Reworking a minibinder against an acylphosphatase

The surface this binder covers, on an acylphosphatase from Poribacteria bacterium, is a helix bearing aromatic and charged side chains, together with the loops beside it. The binder has 80 residues and meets this patch with three strands and some loops. All structures and binding effects here are computed predictions rather than measurements.

Target: MNRRAHLYIMVSGKVQGVGFRYFTERSAKELNLVGYVKNLPTGQVEVVAEGEKLELDQFVQLVEKGPAIAKVTNVKIQERPLNKQYKTFEIRF

Starting binder: MDEAKREVEEAFRRVIPGVEDIEVHVDDQGGAAVFFKLDGRRIFLFFPDTEEPSDIEDELERELYDALKEEILEIMRRYQ

Here is the predicted structure of the unmutated complex.
């Protein structure tokens, strides 16, 4: 059985104002992940994704690439305990 | 608005023959996010409401962005 996991992901670079949140939301939903994506005041993008480990691995690759006009320079990932409170993936403002 | 989304979709259909599955999202901080399908490929482009240059690595994505950016910006300005 593939294990479920919860990832906290911090994305740095030219990642705000480039459609990153929409790209991330679509990618997460297509991979059946729940959680959220949010722009931070620091210029970083915060992503929480919860789901099957295999899909999370694919999701991380997509986030590391980002949308066409983004420039992702750093991605920090922490695995955390399952939250189980998310029902969908949403953009938080 | 729904009108801005319709105008963006119409621009895509006029500029990109064969485009399918156009989905437009208007960003609350300005700009348009557009998902679409072309030649069996799913593509995402974001059109910011500024005209800053973009260094788009993919040649097809760059060509499509360049072909549409001015019209999309004009549409978005009308519906701010």
């Amino acid at each position: 059985m593939n294990r479920r996991a919860h990832l906290y992901i911090m994305v740095s670079g030219k990642v705000q104002g480039v459609g990153f949140r929409y790209f991330t939301e679509r990618s997460a939903k297509e991979l059946n992940l729940v959680g959220y994506v949010k722009n931070l005041p620091t210029g970083q993008v915060e992503v929480v994704a919860e789901g099957e480990k295999l899909e999370l691995d694919q999701f991380v690759q997509l986030v590391e690439k980002g949308p066409a006009i983004a420039k992702v320079t750093n991605v920090k990932i922490q695995e955390r305990p399952l939250n189980k409170q998310y029902k969908t993936f949403e953009i938080r403002f | 608005m729904d009108e801005a989304k319709r105008e963006v979709e119409e621009a895509f259909r006029r500029v990109i023959p064969g485009v399918e599955d156009i989905e437009v999202h208007v960003d609350d901080q300005g700009g348009a996010a557009v998902f679409f399908k072309l030649d069996g490929r799913r593509i995402f482009l974001f059109f910011p409401d500024t005209e800053e240059p973009s260094d788009i690595e993919d040649e097809l994505e760059r060509e499509l962005y360049d072909a549409l950016k001015e019209e999309i910006l004009e549409i978005m300005r009308r519906y701010q």

Each mutant is made from the current lead, initially the starting binder, and compared with it. Replacements always refer to binder positions.

The first mutant combines F46M and S54F. Binder Phe46, on the third strand, lies against target Gly17, Val18, Gly19, Tyr22 and Ile69, while the binder's loop residue Ser54 touches Ile69. The pair is predicted to leave a weaker binder, so the lead stays. Phe54 still meets Ile69, but Met46 loses Gly17 and Tyr22, suggesting that a flexible chain covers this patch less well than a flat ring. Elsewhere, the binder gains a salt bridge to target Arg21 and loses one to Lys71.

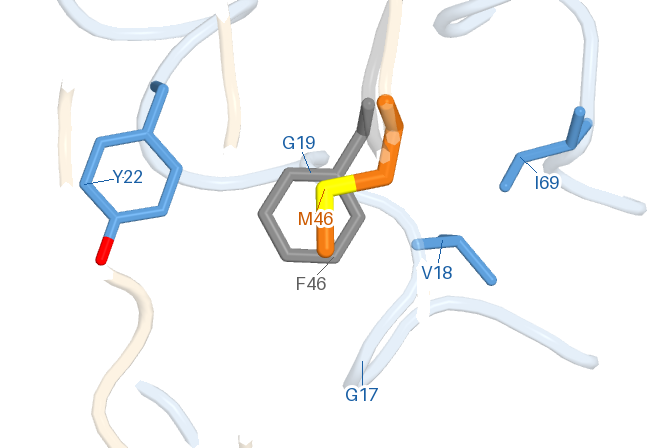
F46M near target Gly17, Tyr22 and Ile69, with the old side chain gray, the new one orange and target residues blue. Throughout, dashed lines are the polar contacts of just the one model drawn; only those that persist from model to model count as bonds in the text.

Next come F35W, S54R, E57M and E61V. Binder Phe35, on the second strand, rests on target Tyr22 and Arg26, while the glutamates only graze target Lys71 and Ala68. These replacements severely compromise predicted affinity and are dropped. No reliable binding pose emerges, so contacts cannot explain the loss, though tryptophan may be too bulky here.

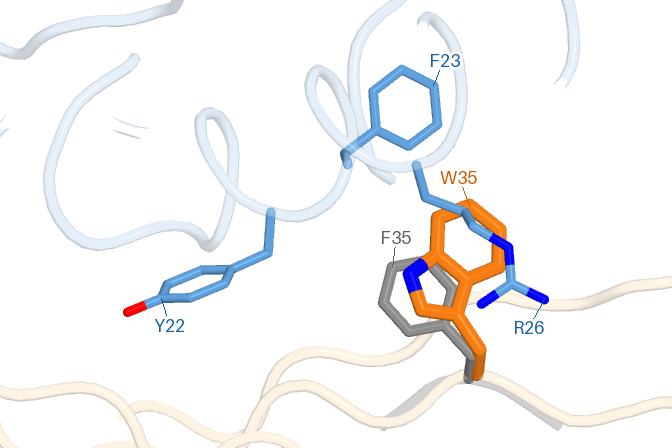
F35W beside target Tyr22, Phe23 and Arg26.

D28R alters a loop residue touching target Phe93, and F44M replaces a third-strand ring seated against target Gly19, Tyr22, Phe23 and Pro67. Together they make the modeled interaction far weaker than the lead's. The binder's placement becomes uncertain, perhaps because methionine fits these aromatic surroundings poorly or the new arginine repels target Arg21.

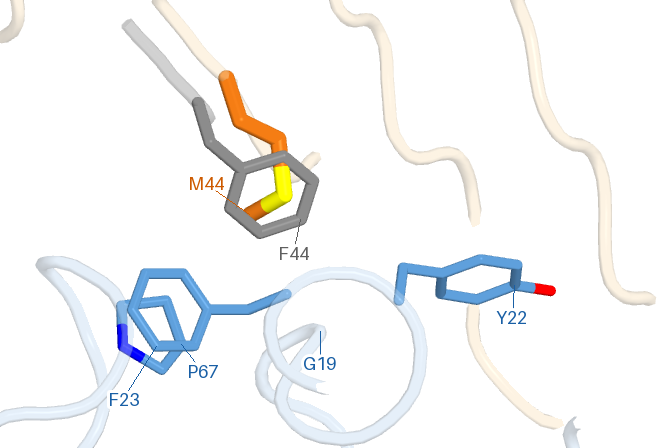
F44M among target Gly19, Tyr22, Phe23 and Pro67.

F35N and F46V both replace rings that contact target Tyr22. Predicted affinity falls steeply. There is no dependable structure to inspect, but a small amide and a short branched chain would probably bury much less of the tyrosine.

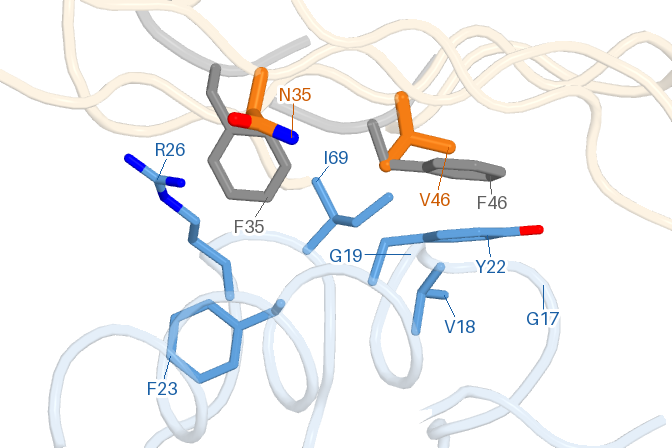
F46V and F35N with target Gly19, Tyr22, Arg26 and Ile69.

Another mutant carries D28G, F46I, E57P and E61D, changing the contact with target Phe93, the ring over the target's Gly17 to Gly19 loop, and two peripheral glutamates. It is expected to be a much weaker binder, and finds no settled pose. Hydrophobicity alone may not suffice at position 46, although glycine and proline could also disturb the binder's loops.

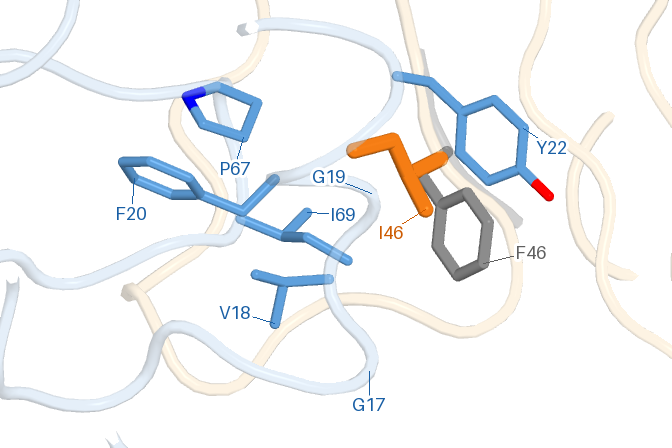
F46I laid onto the lead's pose, near target Val18, Tyr22 and Ile69.

R42E arrives with F46T, S54F and E61T. Binder Arg42, on the third strand, sits close to the like charge of target Arg26. The set badly compromises computed affinity, leaving the binding mode unresolved. Reversing the charge should ease repulsion, but losing the Phe46 ring may swamp any benefit.

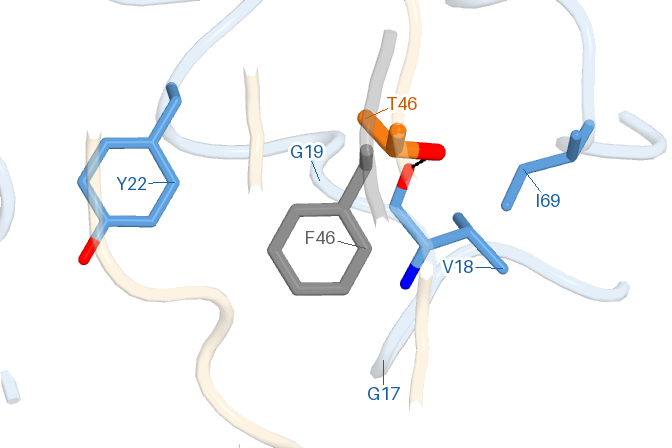
F46T facing target Gly17, Val18, Gly19, Tyr22 and Ile69.

F46R and E61K put positive charges in place of the ring on target Val18 and Ile69 and a helix glutamate skimming target Ala68. The predicted interaction becomes far weaker, with no trustworthy pose. Burying arginine against a largely nonpolar patch is probably costly.

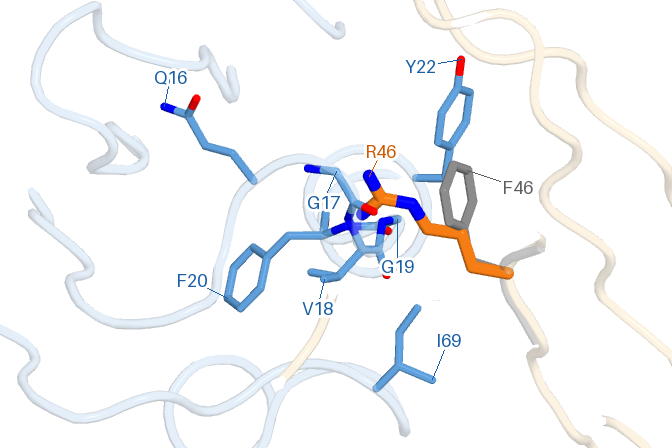
F46R superimposed on the lead's pose, near target Gln16, Val18, Tyr22 and Ile69.

Now take H25E, F46Y, P53G and I56V. Binder His25, on the first strand, touches target Tyr22, as does the ring at 46. In a binder loop, Pro53 brushes target Lys14, and Ile56 rests on target Ala68 and Ile69. Predicted affinity falls, though a pose survives. Glu25 still meets Tyr22, and Tyr46 keeps the loop contacts, but Val56 only skims Ala68. Target Tyr22 loses its packing with binder positions 44 and 46 and its hydrogen bond with binder Asp27. That looser grip may outweigh new polar contacts with target Gly17, Arg21 and Lys65.

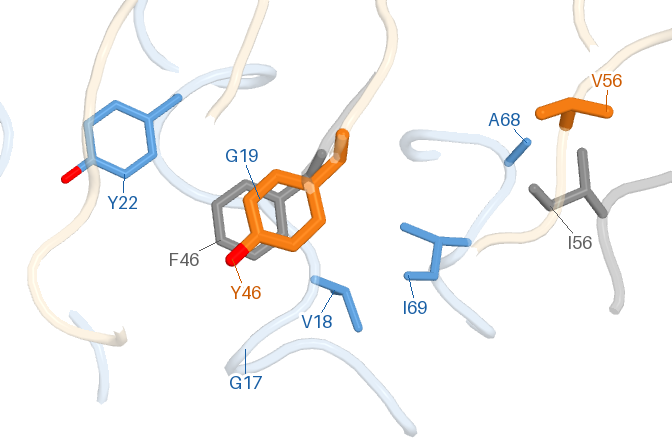
F46Y and I56V with target Gly19, Tyr22, Ala68 and Ile69.

D27Y is paired with F44V, which shortens the side chain against target Phe23. Binder Asp27, on the first strand, forms a salt bridge with target Arg21 and both touches and hydrogen-bonds to Tyr22. The prediction is a much weaker binder without a clear pose. Tyrosine cannot keep that salt bridge, and valine probably leaves a gap, so either could be responsible.

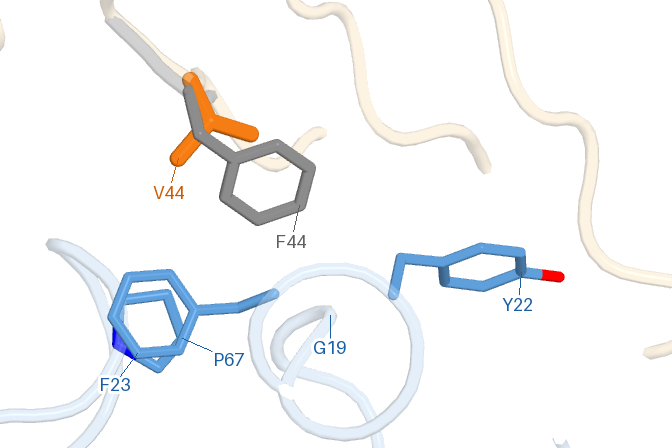
F44V placed on the lead's pose, among target Gly19, Tyr22, Phe23 and Pro67.

V26L, D28F, F35Y and P53D change residues that respectively graze target Tyr22, touch Phe93, lie across Tyr22 and Arg26, and brush Lys14. They sharply compromise predicted affinity. With no credible complex, the effect of the added hydroxyl at 35 cannot be separated from the rest.

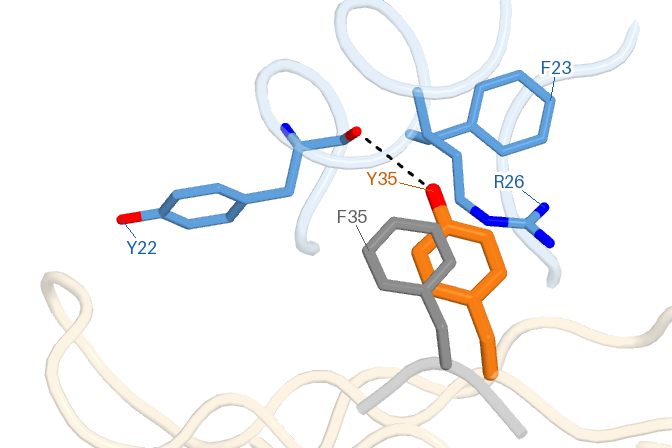
F35Y next to target Tyr22, Phe23 and Arg26.

E23R and D28I replace a first-strand glutamate salt-bridged to target Arg26 and the aspartate on target Phe93. They make the computed interaction far weaker, and the pose is uncertain. The binder's aromatic residues are intact, so charge is a plausible cause: two acids vanish near target arginines, and one becomes a like charge.

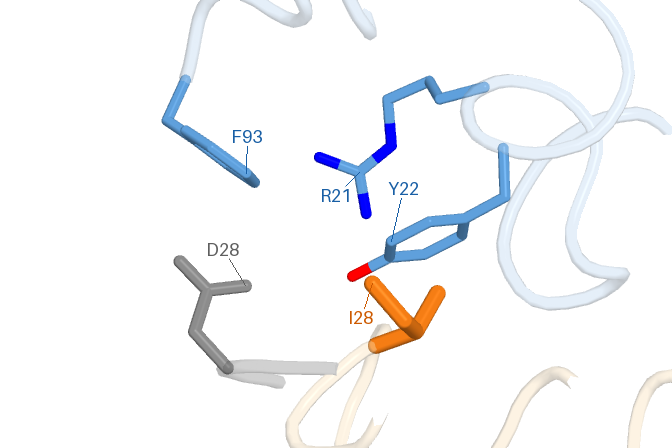
D28I overlaid on the lead's pose, with target Arg21, Tyr22 and Phe93.

D27N, D28G, F46H and E57I alter contacts with target Arg21, Phe93, the Gly17 loop and, marginally, Lys71. Expected affinity falls a long way, with no well-defined pose. Asparagine and histidine roughly preserve shape, so the lost charge and hydrophobicity may matter, though neither is tested alone.

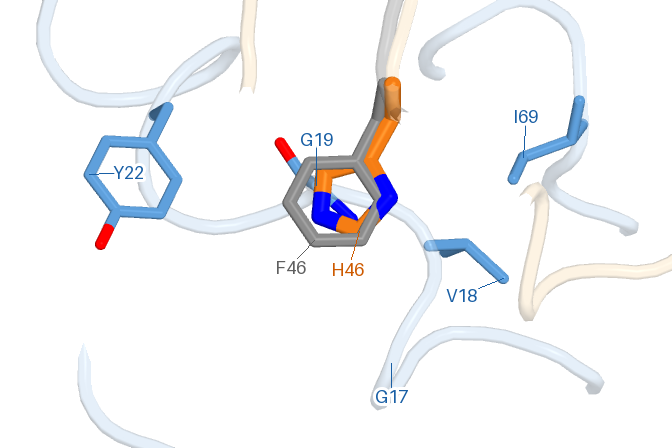
F46H set onto the lead's pose, by target Gly17, Val18, Tyr22 and Ile69.

In the mutant with D27P, A33V, F44L and S54E, the first three positions all touch target Tyr22, with binder Ala33 doing so from the second strand. It comes out a far weaker binder in prediction and cannot be placed reliably. Proline may disrupt the first strand as well as remove its bridge to target Arg21, and leucine lacks a flat face.

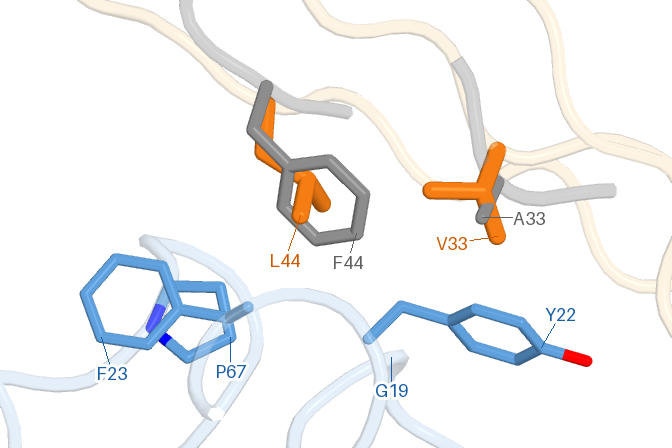
F44L and A33V around target Gly19, Tyr22, Phe23 and Pro67.

D28I, R42E, F46A and I56L affect residues by target Phe93, Arg26, Val18 and Ala68, respectively. The combination greatly compromises modeled affinity and yields no convincing pose. Alanine probably leaves the target loop uncovered, again obscuring what the charge reversal does.

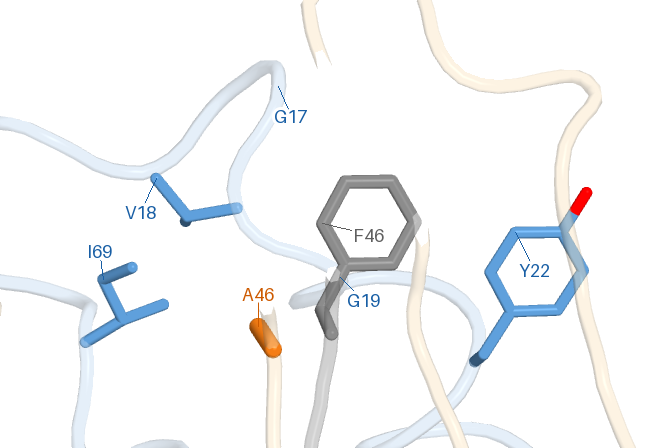
F46A opposite target Gly17, Val18, Gly19, Tyr22 and Ile69.

D28F and F44H replace the aspartate beside target Phe93 and the ring against target Phe23 and Pro67. The predicted interaction is far weaker than the lead's, and its geometry is unclear. A smaller, polar ring may suit that hydrophobic site poorly.

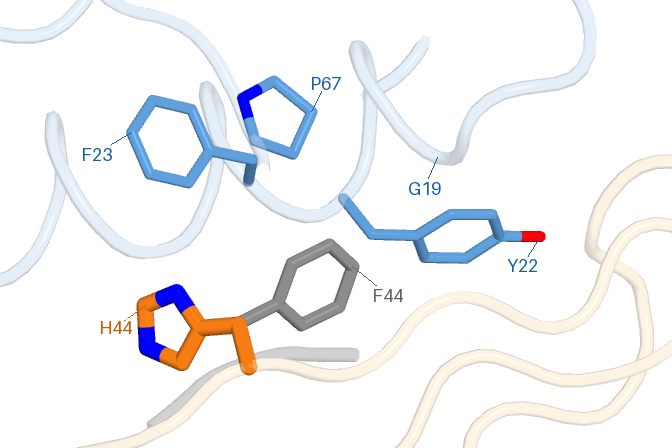
F44H mapped onto the lead's pose, with target Gly19, Tyr22, Phe23 and Pro67.

D28I, A33I, F44V and S54Y change residues touching target Phe93, Tyr22, Phe23 and Ile69, respectively. Computed affinity falls heavily, so the starting binder remains the lead. No firm pose is available, but crowding at 33 and a gap at 44 are reasonable guesses.

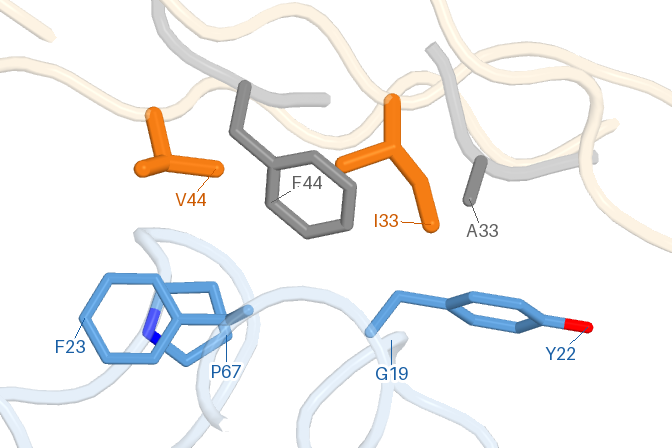
F44V and A33I near target Gly19, Tyr22, Phe23 and Pro67.

R42K and S54V replace the arginine near target Arg26 and the serine on target Ile69. The pair is predicted to give a stronger binder, which becomes the current lead. Lys42 forms a salt bridge with target Glu30, and the close approach of like charges is gone. Val54 keeps the Ile69 contact with a nonpolar side chain. Better charge pairing and better hydrophobic packing are both plausible, and the credit cannot be divided.

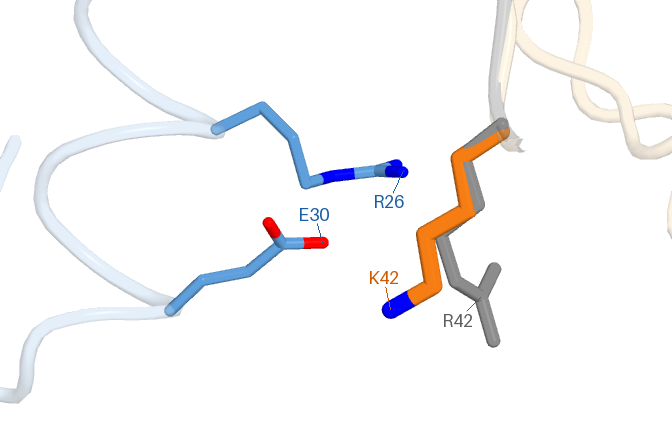
R42K with target Arg26 and Glu30.

On that background come H25F, E51D, D55E and Y79H. Binder His25 lies against target Tyr22, Asp55 now only brushes target Ala68 and Ile69, and binder Glu51 and Tyr79 make no lasting contact. The replacements boost predicted affinity, and all four carry forward. Phe25 meets the same tyrosine, Glu55 stays marginal, and the other two remain off the interface. A more hydrophobic ring on Tyr22 is a likely contributor, but the contacts alone do not establish it.

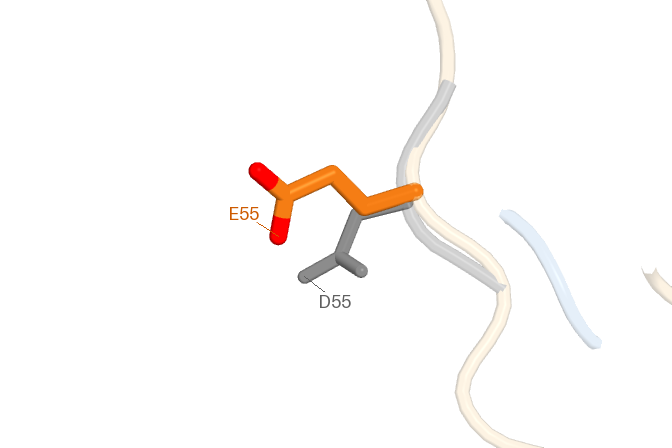
D55E, with no target residue near enough to draw.

F35D and E55Y replace the ring on target Tyr22 and Arg26 and the glutamate skimming target Ala68 and Ile69. Predicted affinity falls far below that of the current lead, which is kept. No reliable pose remains. Aspartate might in principle pair with Arg26, but it probably cannot make up for the ring's packing.

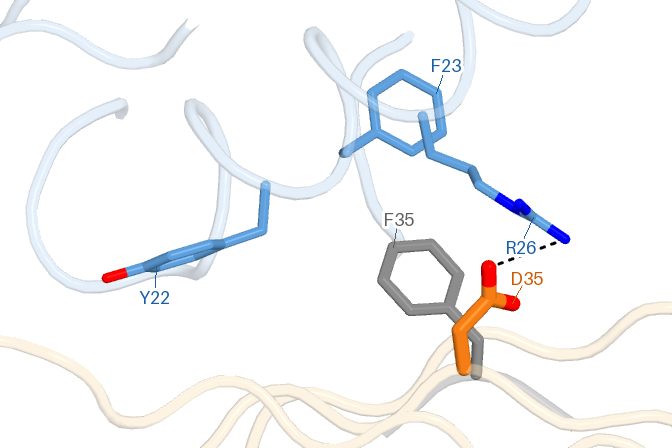
F35D alongside target Tyr22, Phe23 and Arg26.

The best design overall carries H25F, R42K, E51D, S54V, D55E and Y79H. It has a confidently modeled interface and is predicted to bind far better than the start.

Final binder: MDEAKREVEEAFRRVIPGVEDIEVFVDDQGGAAVFFKLDGRKIFLFFPDTDEPVEIEDELERELYDALKEEILEIMRRHQ

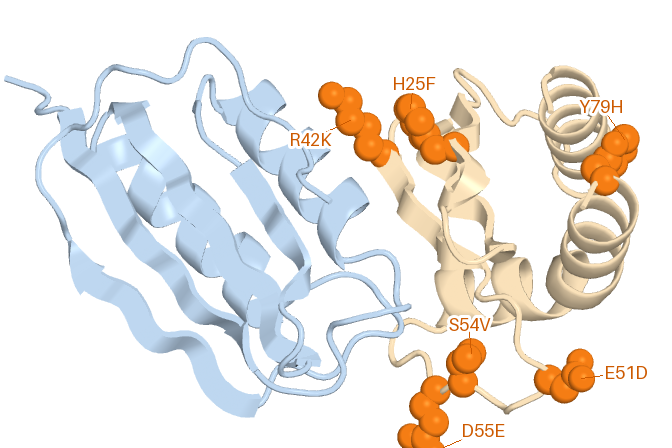
The final complex, with the target pale blue, the binder pale orange and side chains that differ from the start as orange spheres.

The predictions favor a nonpolar, aromatic face around target Tyr22. Binder Phe35 spans it and target Arg26, Phe44 reaches target Phe23 and Pro67, and Phe46 covers target Gly17 to Gly19 and Ile69. Binder Phe25 and the small Ala33 complete that face, while Pro48, Val54 and Ile56 give target Ile69 hydrophobic neighbors.

Around this core they favor matched charges: binder Glu23 for target Arg26, binder Asp27 and Asp28 for target Arg21, and binder Lys42 for target Glu30. They argue against removing those acids or exchanging the phenylalanines at 35, 44 and 46, even for other aromatics. Every mutant that does so is predicted to bind less well, although each carries other replacements too, so the pattern is firmer than the verdict on any single side chain.